The starting design was a 112-residue nanobody (VHH), modelled with CDR2, CDR3 and part of its framework lying against an NlpC/P60 domain-containing protein from Gammaproteobacteria. All structures and outcomes described here were computed, and remain unverified by measurement. Residues are numbered sequentially along each chain, not by an antibody scheme.

Target: MNTVPKHTQEHILALARRCLLTPFRHQGRQIGIGLDCAGVAFYILDQLGLPYTDLTGYPRTPYKGMLKAAMDAQPSLRPVATPEPGDILLMRITRAPQHVAIYSGLIDGHPHIIHSYSTVEKVVEHVIDADWRARIIQAYRITP

Starting design: EVQLVESGGGLVQAGGSLRLSCVASGIDISENLMAWYRQPPGNERDWVATIAKKFIDYADSVKGRFTVSRDNAKNTLYLQMNSLEPEDTATYYCWDLNNNIWGQGTLVTVSS

Co-folded model of the target and the binder:
Amino acid sequence: MNTVPKHTQEHILALARRCLLTPFRHQGRQIGIGLDCAGVAFYILDQLGLPYTDLTGYPRTPYKGMLKAAMDAQPSLRPVATPEPGDILLMRITRAPQHVAIYSGLIDGHPHIIHSYSTVEKVVEHVIDADWRARIIQAYRITP
Amino acid sequence: EVQLVESGGGLVQAGGSLRLSCVASGIDISENLMAWYRQPPGNERDWVATIAKKFIDYADSVKGRFTVSRDNAKNTLYLQMNSLEPEDTATYYCWDLNNNIWGQGTLVTVSS
């Protein structure tokens, strides 16, 4: 099944938006208390009851390739070429894949992401400008 | 044998109520991502409601009138449909998205 039903995309985004304003916490998995970037993705999978392998014990700056390997191994994620709303975006922060965000689709004609970002110290939703667009390495679709 | 079997459909007057059941056998659906869909005559299947481990949502057209639930002891998914309207006439299907298994459907006809 290459296409996710539209209602599933809407559920993913509703769950991602529940996370907004949750403080950033390294390895945080508790909405309202603390989430890191992977924590947002795993919260969504957990709420939907979709299987996943949680990542524990990772450093604040994952080793080169560590996060991509973990995303590639997830039982409920499939890599896709073109992002659609609800997809998880693997992103580089410096030169290596170190971050994930939820593609939240177009708001007033502009693409947005939802993510727990340590610089802002909380879960936020904001536009994907040219700088953020350049950081996208791979999109993953949540599928059962 | 793995299957989902819907029941509880029938003919009902507008304003009436029905409760649909979806009984699973051969799989445990107690924490699965499950959905109800409906297919009006001559149309595509439309999403009605979703129940997941910790998440429930409804299509706008049925919010406040329909309630999805499950009884894990009976491995059964329910759809309680109140204040039925002729536009609710359709074949109703349950779908286990984890296993990608559909039921055979149960027909609901709402008369004016």

The binder's framework residues Y37 and W47 rested on target H7, with Y37 donating or accepting a hydrogen bond. Target H11, on the same helix, was hydrogen-bonded to binder T50 and surrounded by W47, F55 and D57, with F55 extending to target L15. On another helix, target D46 formed salt bridges with binder K53 and K54, Q47 made a backbone hydrogen bond with K54, and L48 met binder A52. In CDR3, W95 and L97 lay against the target's loop residues P5 and P144, respectively. Each mutant was built on, and compared with, the best design up to that point, called the baseline.

Applied to the starting design, A52K with N98V was predicted to be highly detrimental to binding. Binder A52 had sat against target L48, while N98 had only grazed G49, L50 and P144. The mutant could not be placed reliably on the target. A long, charged lysine may fit poorly where a methyl group met a leucine, but the two changes were not separated, and neither was kept.

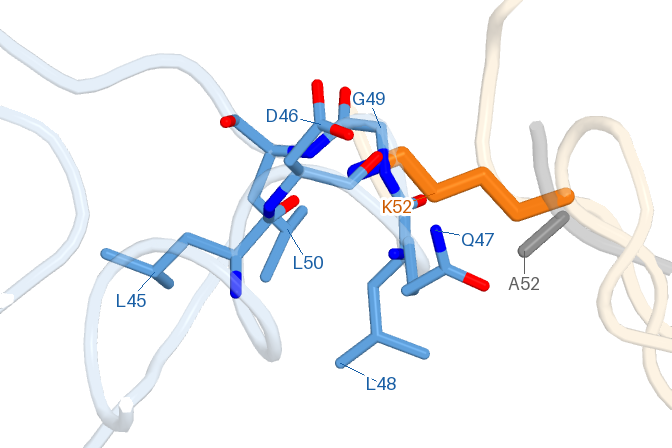
A52K laid onto the earlier pose near target D46, Q47 and L48, with the old side chain gray, the new one orange and target residues blue. Throughout, dashed lines are the polar contacts of just the one model drawn; only those that persist from model to model count as bonds in the text.

For N98Q, the predicted effect on binding was strongly favorable. Where the binder's asparagine had skimmed the target loops, glutamine settled against L50 and P144, and binder L33 also gained contact with P144. The extra methylene probably supplied the reach needed for this nonpolar patch. The mutant became the baseline.

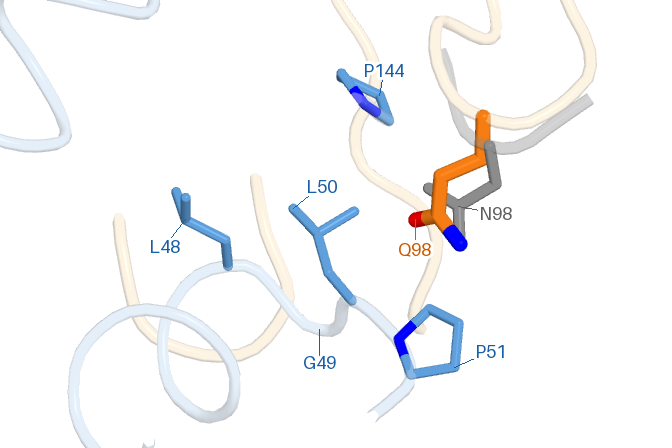
N98Q beside target G49, L50, P51 and P144.

Once the binder acquired N99H, the modelled complex was more stable. N99 had no lasting contact with the target, and histidine only brushed T143, but the pose shifted. Binder L33 formed a backbone hydrogen bond with target L48, and W95 and L97 reached T8, while L33 left P144 and Y37 left H7. The benefit may have come from this repositioning, since the histidine's own contact explained little. N99H was carried forward.

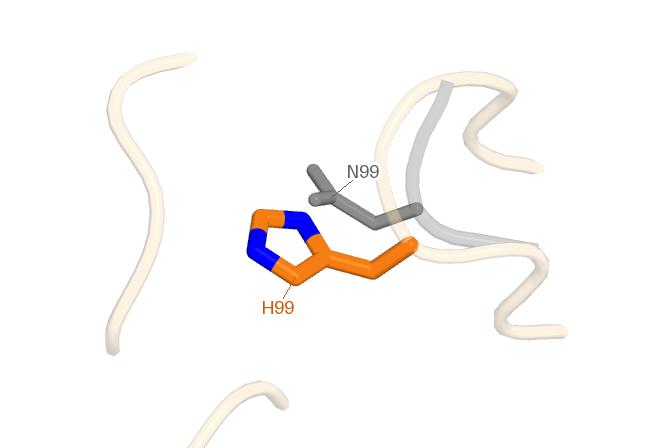
N99H, with the old binder laid onto the new pose and no target residue close enough to be drawn.

For K54Q with Q98L, binding was expected to rise. Binder K54 had by then only a marginal contact with target Q47, whereas glutamine lay against it and formed a hydrogen bond, as paired amides readily do. At binder position 98, contact with L50 and P51 loosened to a light touch along G49, L50, P51 and P144. Elsewhere, binder L33 traded its backbone bond to L48 for packing, Y37 met P5, W95 left T8, and T50 replaced D57 as the hydrogen-bond partner of H11. Neither change could be credited alone, and both entered the baseline.

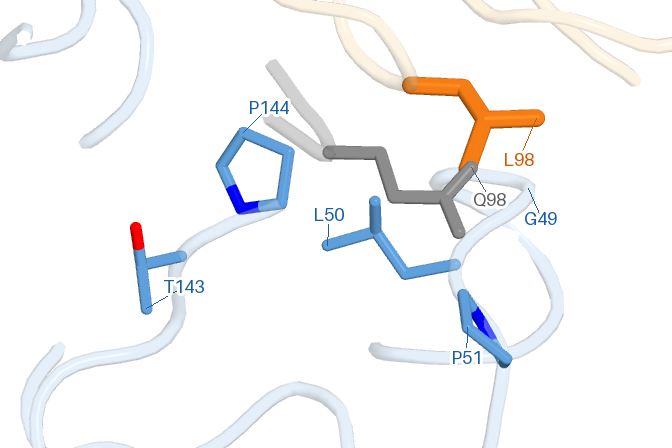
Q98L beside target G49, L50, P51 and P144.

The mutant combining F55L and W95F was predicted to fall far behind the baseline. Binder F55 had spanned target H11, L15 and R18, and W95 had covered V4 and P5. With both side chains smaller, no dependable binding arrangement emerged. Lost nonpolar surface at either site could have been responsible.

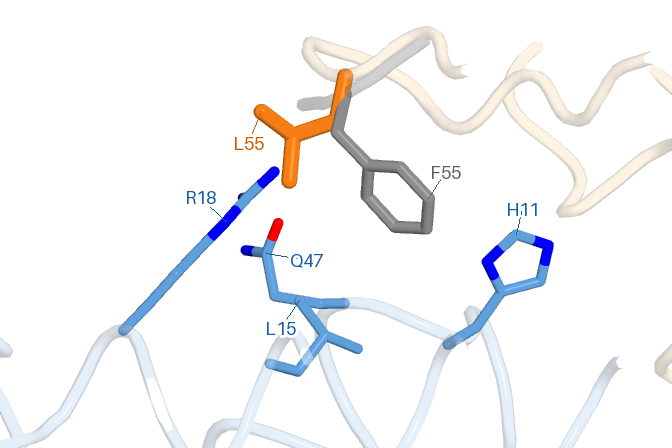
F55L laid onto the earlier pose near target H11, L15 and R18.

Together, E31D and F55Y rendered the modelled binder much less sticky toward the target. Binder E31 had been peripheral, just reaching target G49, whereas F55 lay across the helix bearing H11, L15 and R18. The mutant's position was too uncertain to yield contacts. An added hydroxyl may be hard to accommodate there, although a cost from the shorter acid at position 31 could not be excluded.

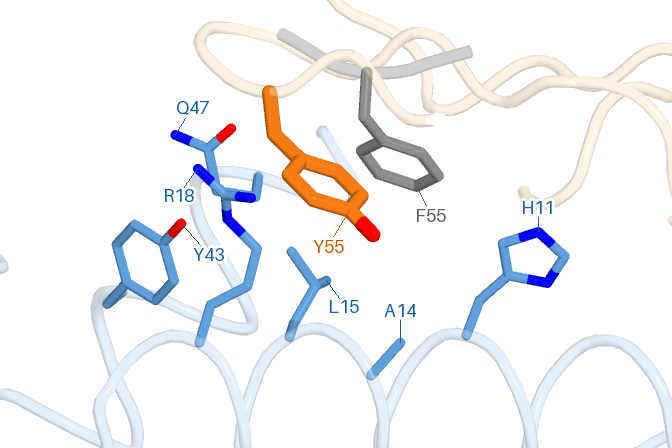
F55Y near target H11, A14, L15, R18 and Y43.

Applied to the baseline, L98V with N100I was predicted to harm binding severely. Binder V98 pressed on target G49 and L50, and I100 on T3 and P144, but isoleucine could not reproduce the side-chain hydrogen bonding available to N100, and the bond to the backbone of target N2 disappeared. The pose moved: binder W47 left H7 and H11, and Y37 exchanged P5 for a hydrogen bond to H7, while L33 gained H11 and a backbone bond to L48. The new nonpolar contacts apparently did not repay these losses.

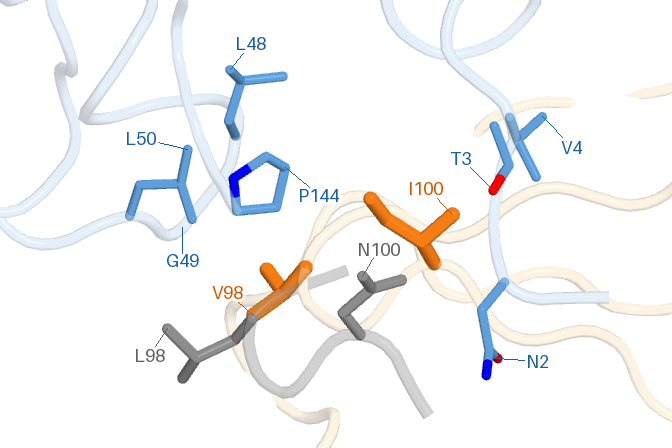
N100I and L98V near target N2, T3, G49, L50 and P144.

The computed effect of W95H was strongly unfavorable. The binder's tryptophan had lain on V4 and P5 near the target's N-terminus, and with histidine there was no credible docked structure. This single change suggested that the site needs the broad indole face, since proline stacks well on large aromatic rings and imidazole is smaller and more polar.

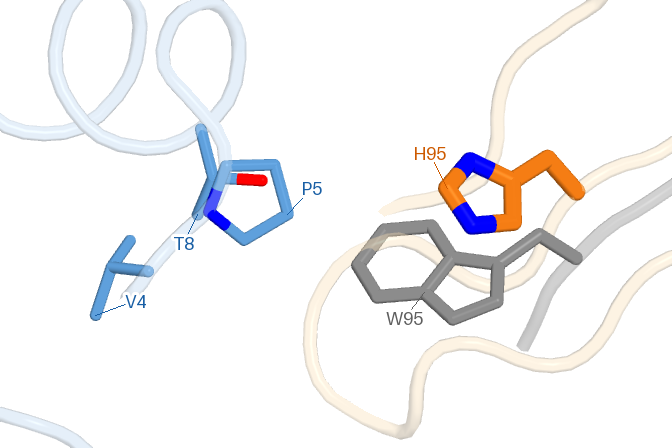
W95H near target V4, P5 and T8.

When the binder acquired Q54K and L97A, the complex was predicted to be far less stable. The reversion to lysine removed the glutamine that had bonded to target Q47, and alanine truncated a leucine that had bridged L48, L50 and P144. The mutant had no well-defined placement. Because lysine at position 54 had been compatible with earlier complexes, L97A was the likelier cause, though it was not tested alone.

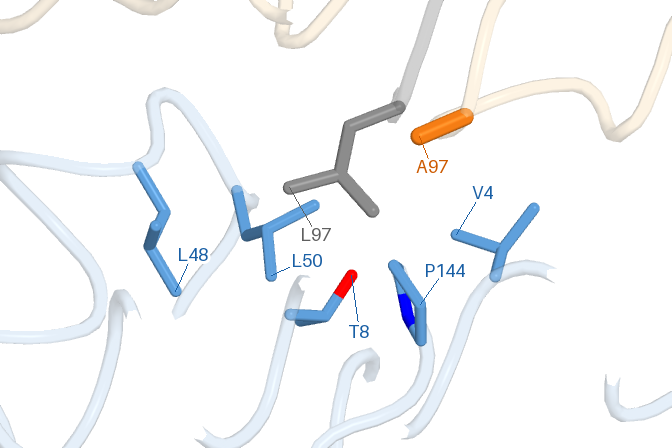
L97A near target L48, L50 and P144.

For L98I, the model expected binding to fall steeply. Isoleucine sat more firmly on target G49, L50 and P144 than the binder's leucine had, and W95 gained T8. However, binder Y37 lost P5, W95 lost V4 and L97 lost P144. Branching next to the backbone may have disturbed how CDR3 presented its neighboring residues, a reading consistent with both valine-containing mutants at this position.

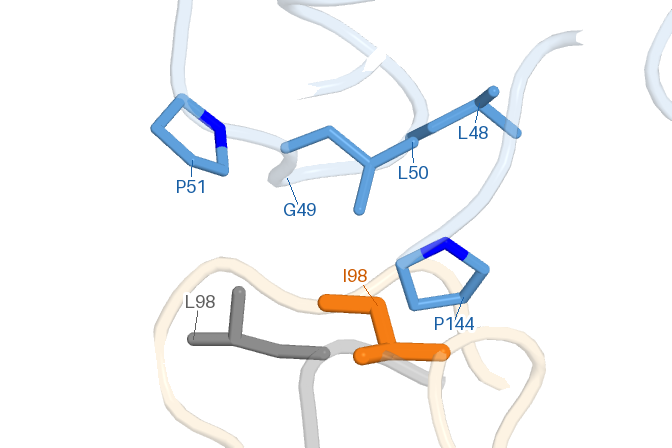
L98I beside target G49, L50, P51 and P144.

L33I was also predicted to come out far behind the baseline. The CDR1 leucine had rested against target L48, and its isomer left the binder without a reliable pose. As size and hydrophobicity were essentially unchanged, side-chain shape or backbone preference probably mattered.

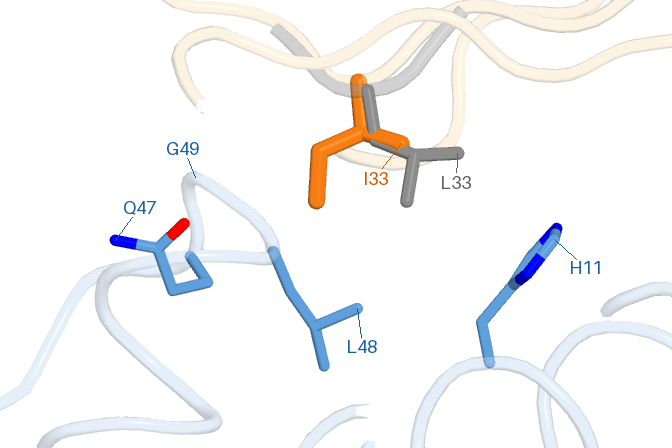
L33I laid onto the earlier pose near target H11, Q47 and L48.

In the model, D57S made the binder much less sticky toward the target. Binder D57 had been only at the fringe of target H11, yet the serine mutant could not be positioned with confidence. So light a contact did not explain the result. The carboxylate may have contributed electrostatically near the histidine or helped to organize CDR2.

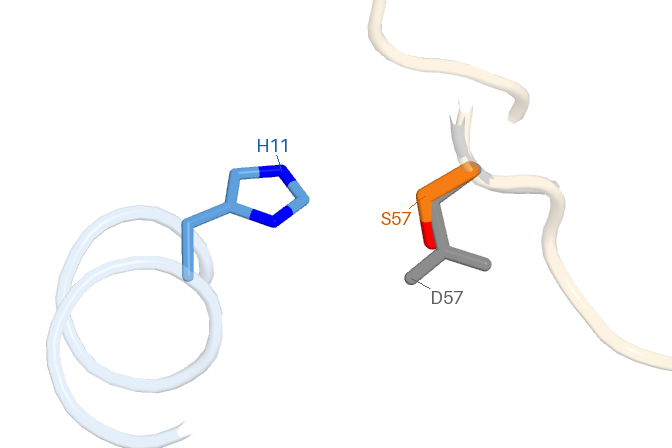
D57S laid onto the earlier pose near target H11.

Introduced alone, L33F was predicted to be very detrimental to binding. The binder's new phenylalanine retained target L48 and reached H11 as well, so the contacts offered no clear reason for the decline. Together with L33I, this suggested a space closely matched to leucine, where a ring might crowd the surroundings of H11.

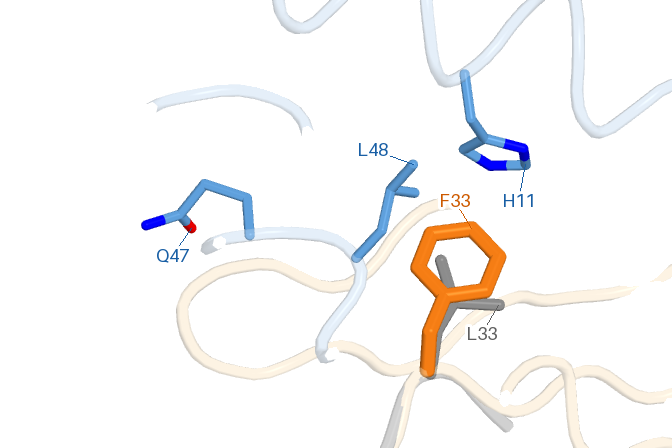
L33F near target H11, Q47 and L48.

For T50L paired with L98W, the prediction was strongly unfavorable. Binder T50 had both touched target H11 and hydrogen-bonded to it, while L98 had lain loosely along the loops. No trustworthy complex was obtained. Leucine lacks threonine's hydroxyl, and tryptophan may have been too bulky for the loop surface, but their effects could not be distinguished.

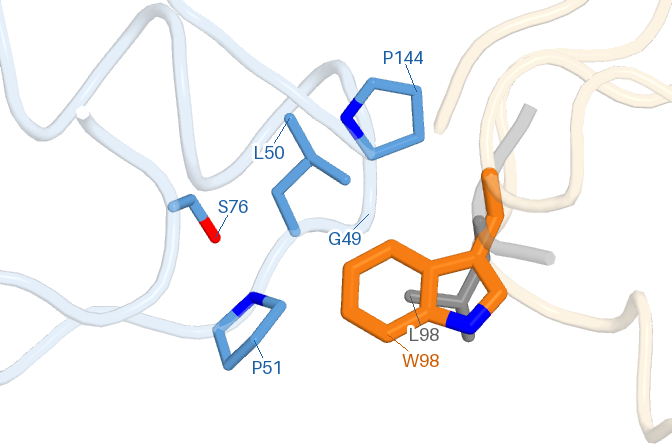
L98W near target G49, L50, P51 and P144.

With both L33F and F55L in the binder, the computed complex was much less stable. F33 again met target H11 and L48. L55 kept H11 but fell short of L15 and R18, and binder Q54 lost its hydrogen bond to Q47. Leucine thus covered less of the helix than phenylalanine, although L33F had been damaging by itself and the added cost of F55L was unclear.

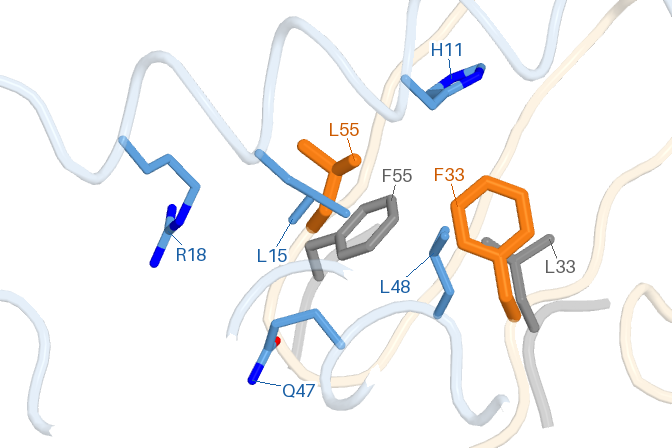
F55L and L33F near target H11, L15, R18 and L48.

For F55H, binding was expected to drop sharply. The binder's phenyl ring had covered target H11, L15 and R18, and the imidazole version found no convincing pose. This change isolated position 55 and suggested that a ring alone was insufficient. A fully nonpolar one probably better suits L15 and the aliphatic part of R18.

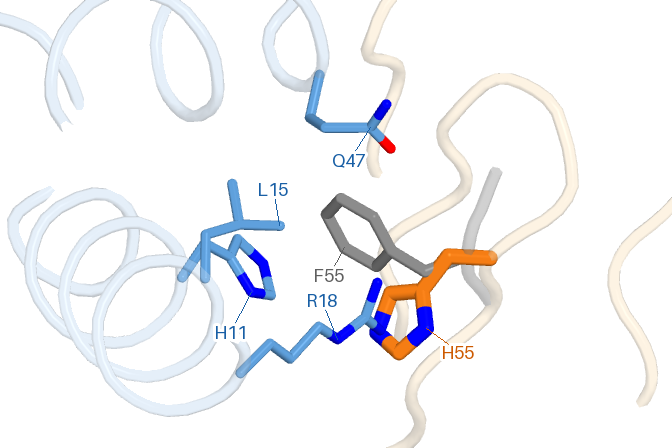
F55H laid onto the earlier pose near target H11, L15 and R18.

The L97F mutant was predicted to trail the baseline by a wide margin. Phenylalanine kept the leucine's contacts with target L48, L50 and P144 and added T8, but the binder shifted. L33 and Y37 engaged H11 and the Q54 backbone bonded to Q47, while Y37 lost P5, W47 lost H7 and F55 lost H11. The larger side chain may have levered the binder's other aromatic residues out of place.

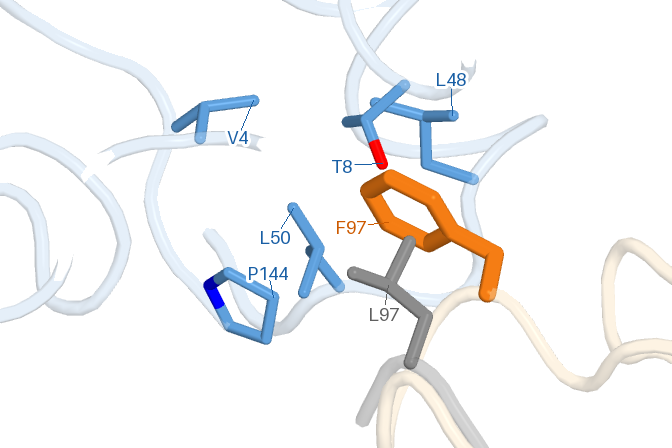
L97F near target T8, L48, L50 and P144.

T50Y left the modelled binder far less sticky toward the target. The threonine's close, hydrogen-bonded contact with target H11 gave way to an uncertain binding mode. Tyrosine retains a hydroxyl but holds it much farther from the backbone. As with the mutant containing T50L, the result was compatible with there being little room at this binder position.

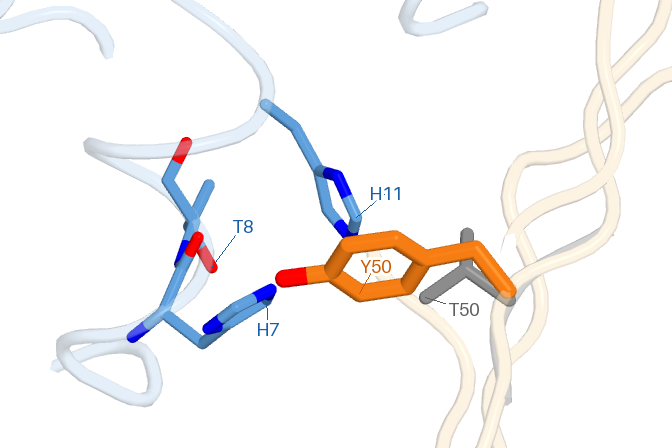
T50Y laid onto the earlier pose near target H7, T8 and H11.

The best design overall therefore carried K54Q, N98L (reached through N98Q) and N99H. It was predicted to bind far better than the starting design, with a confidently modelled interface.

Final design: EVQLVESGGGLVQAGGSLRLSCVASGIDISENLMAWYRQPPGNERDWVATIAKQFIDYADSVKGRFTVSRDNAKNTLYLQMNSLEPEDTATYYCWDLLHNIWGQGTLVTVSS

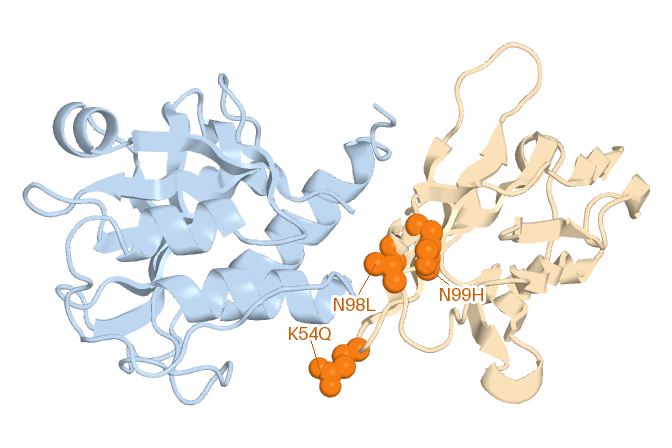
The whole final complex, with the target pale blue, the binder pale orange and the side chains that differ from the start as orange spheres.

Taken together, the predictions favored a binder that enclosed target H11 with W47, a small hydrogen-bonding residue at position 50 and phenylalanine at 55, which also covered L15 and R18. Aspartate was preferred to serine at nearby position 57. Target V4 and P5 suited the large aromatic face of binder W95, with Y37 and W102 also lying on P5. The nonpolar patch of target L48, L50 and P144 was best served by leucines at binder positions 33 and 97. Polar contacts bordered these surfaces, joining binder K53 to D46, Q54 to Q47 and N100 to the backbone of N2, though none was tested in isolation. Glutamine or leucine suited binder position 98, and histidine at 99 appeared to help indirectly.

The predictions argued against histidine in place of F55 or W95, bulk at position 50, phenylalanine at 33 or 97, and branching next to the backbone at 33 or 98. Additional local contact was a poor guide, especially when it came with the loss of the binder's aromatic contacts on target P5, H7 and H11.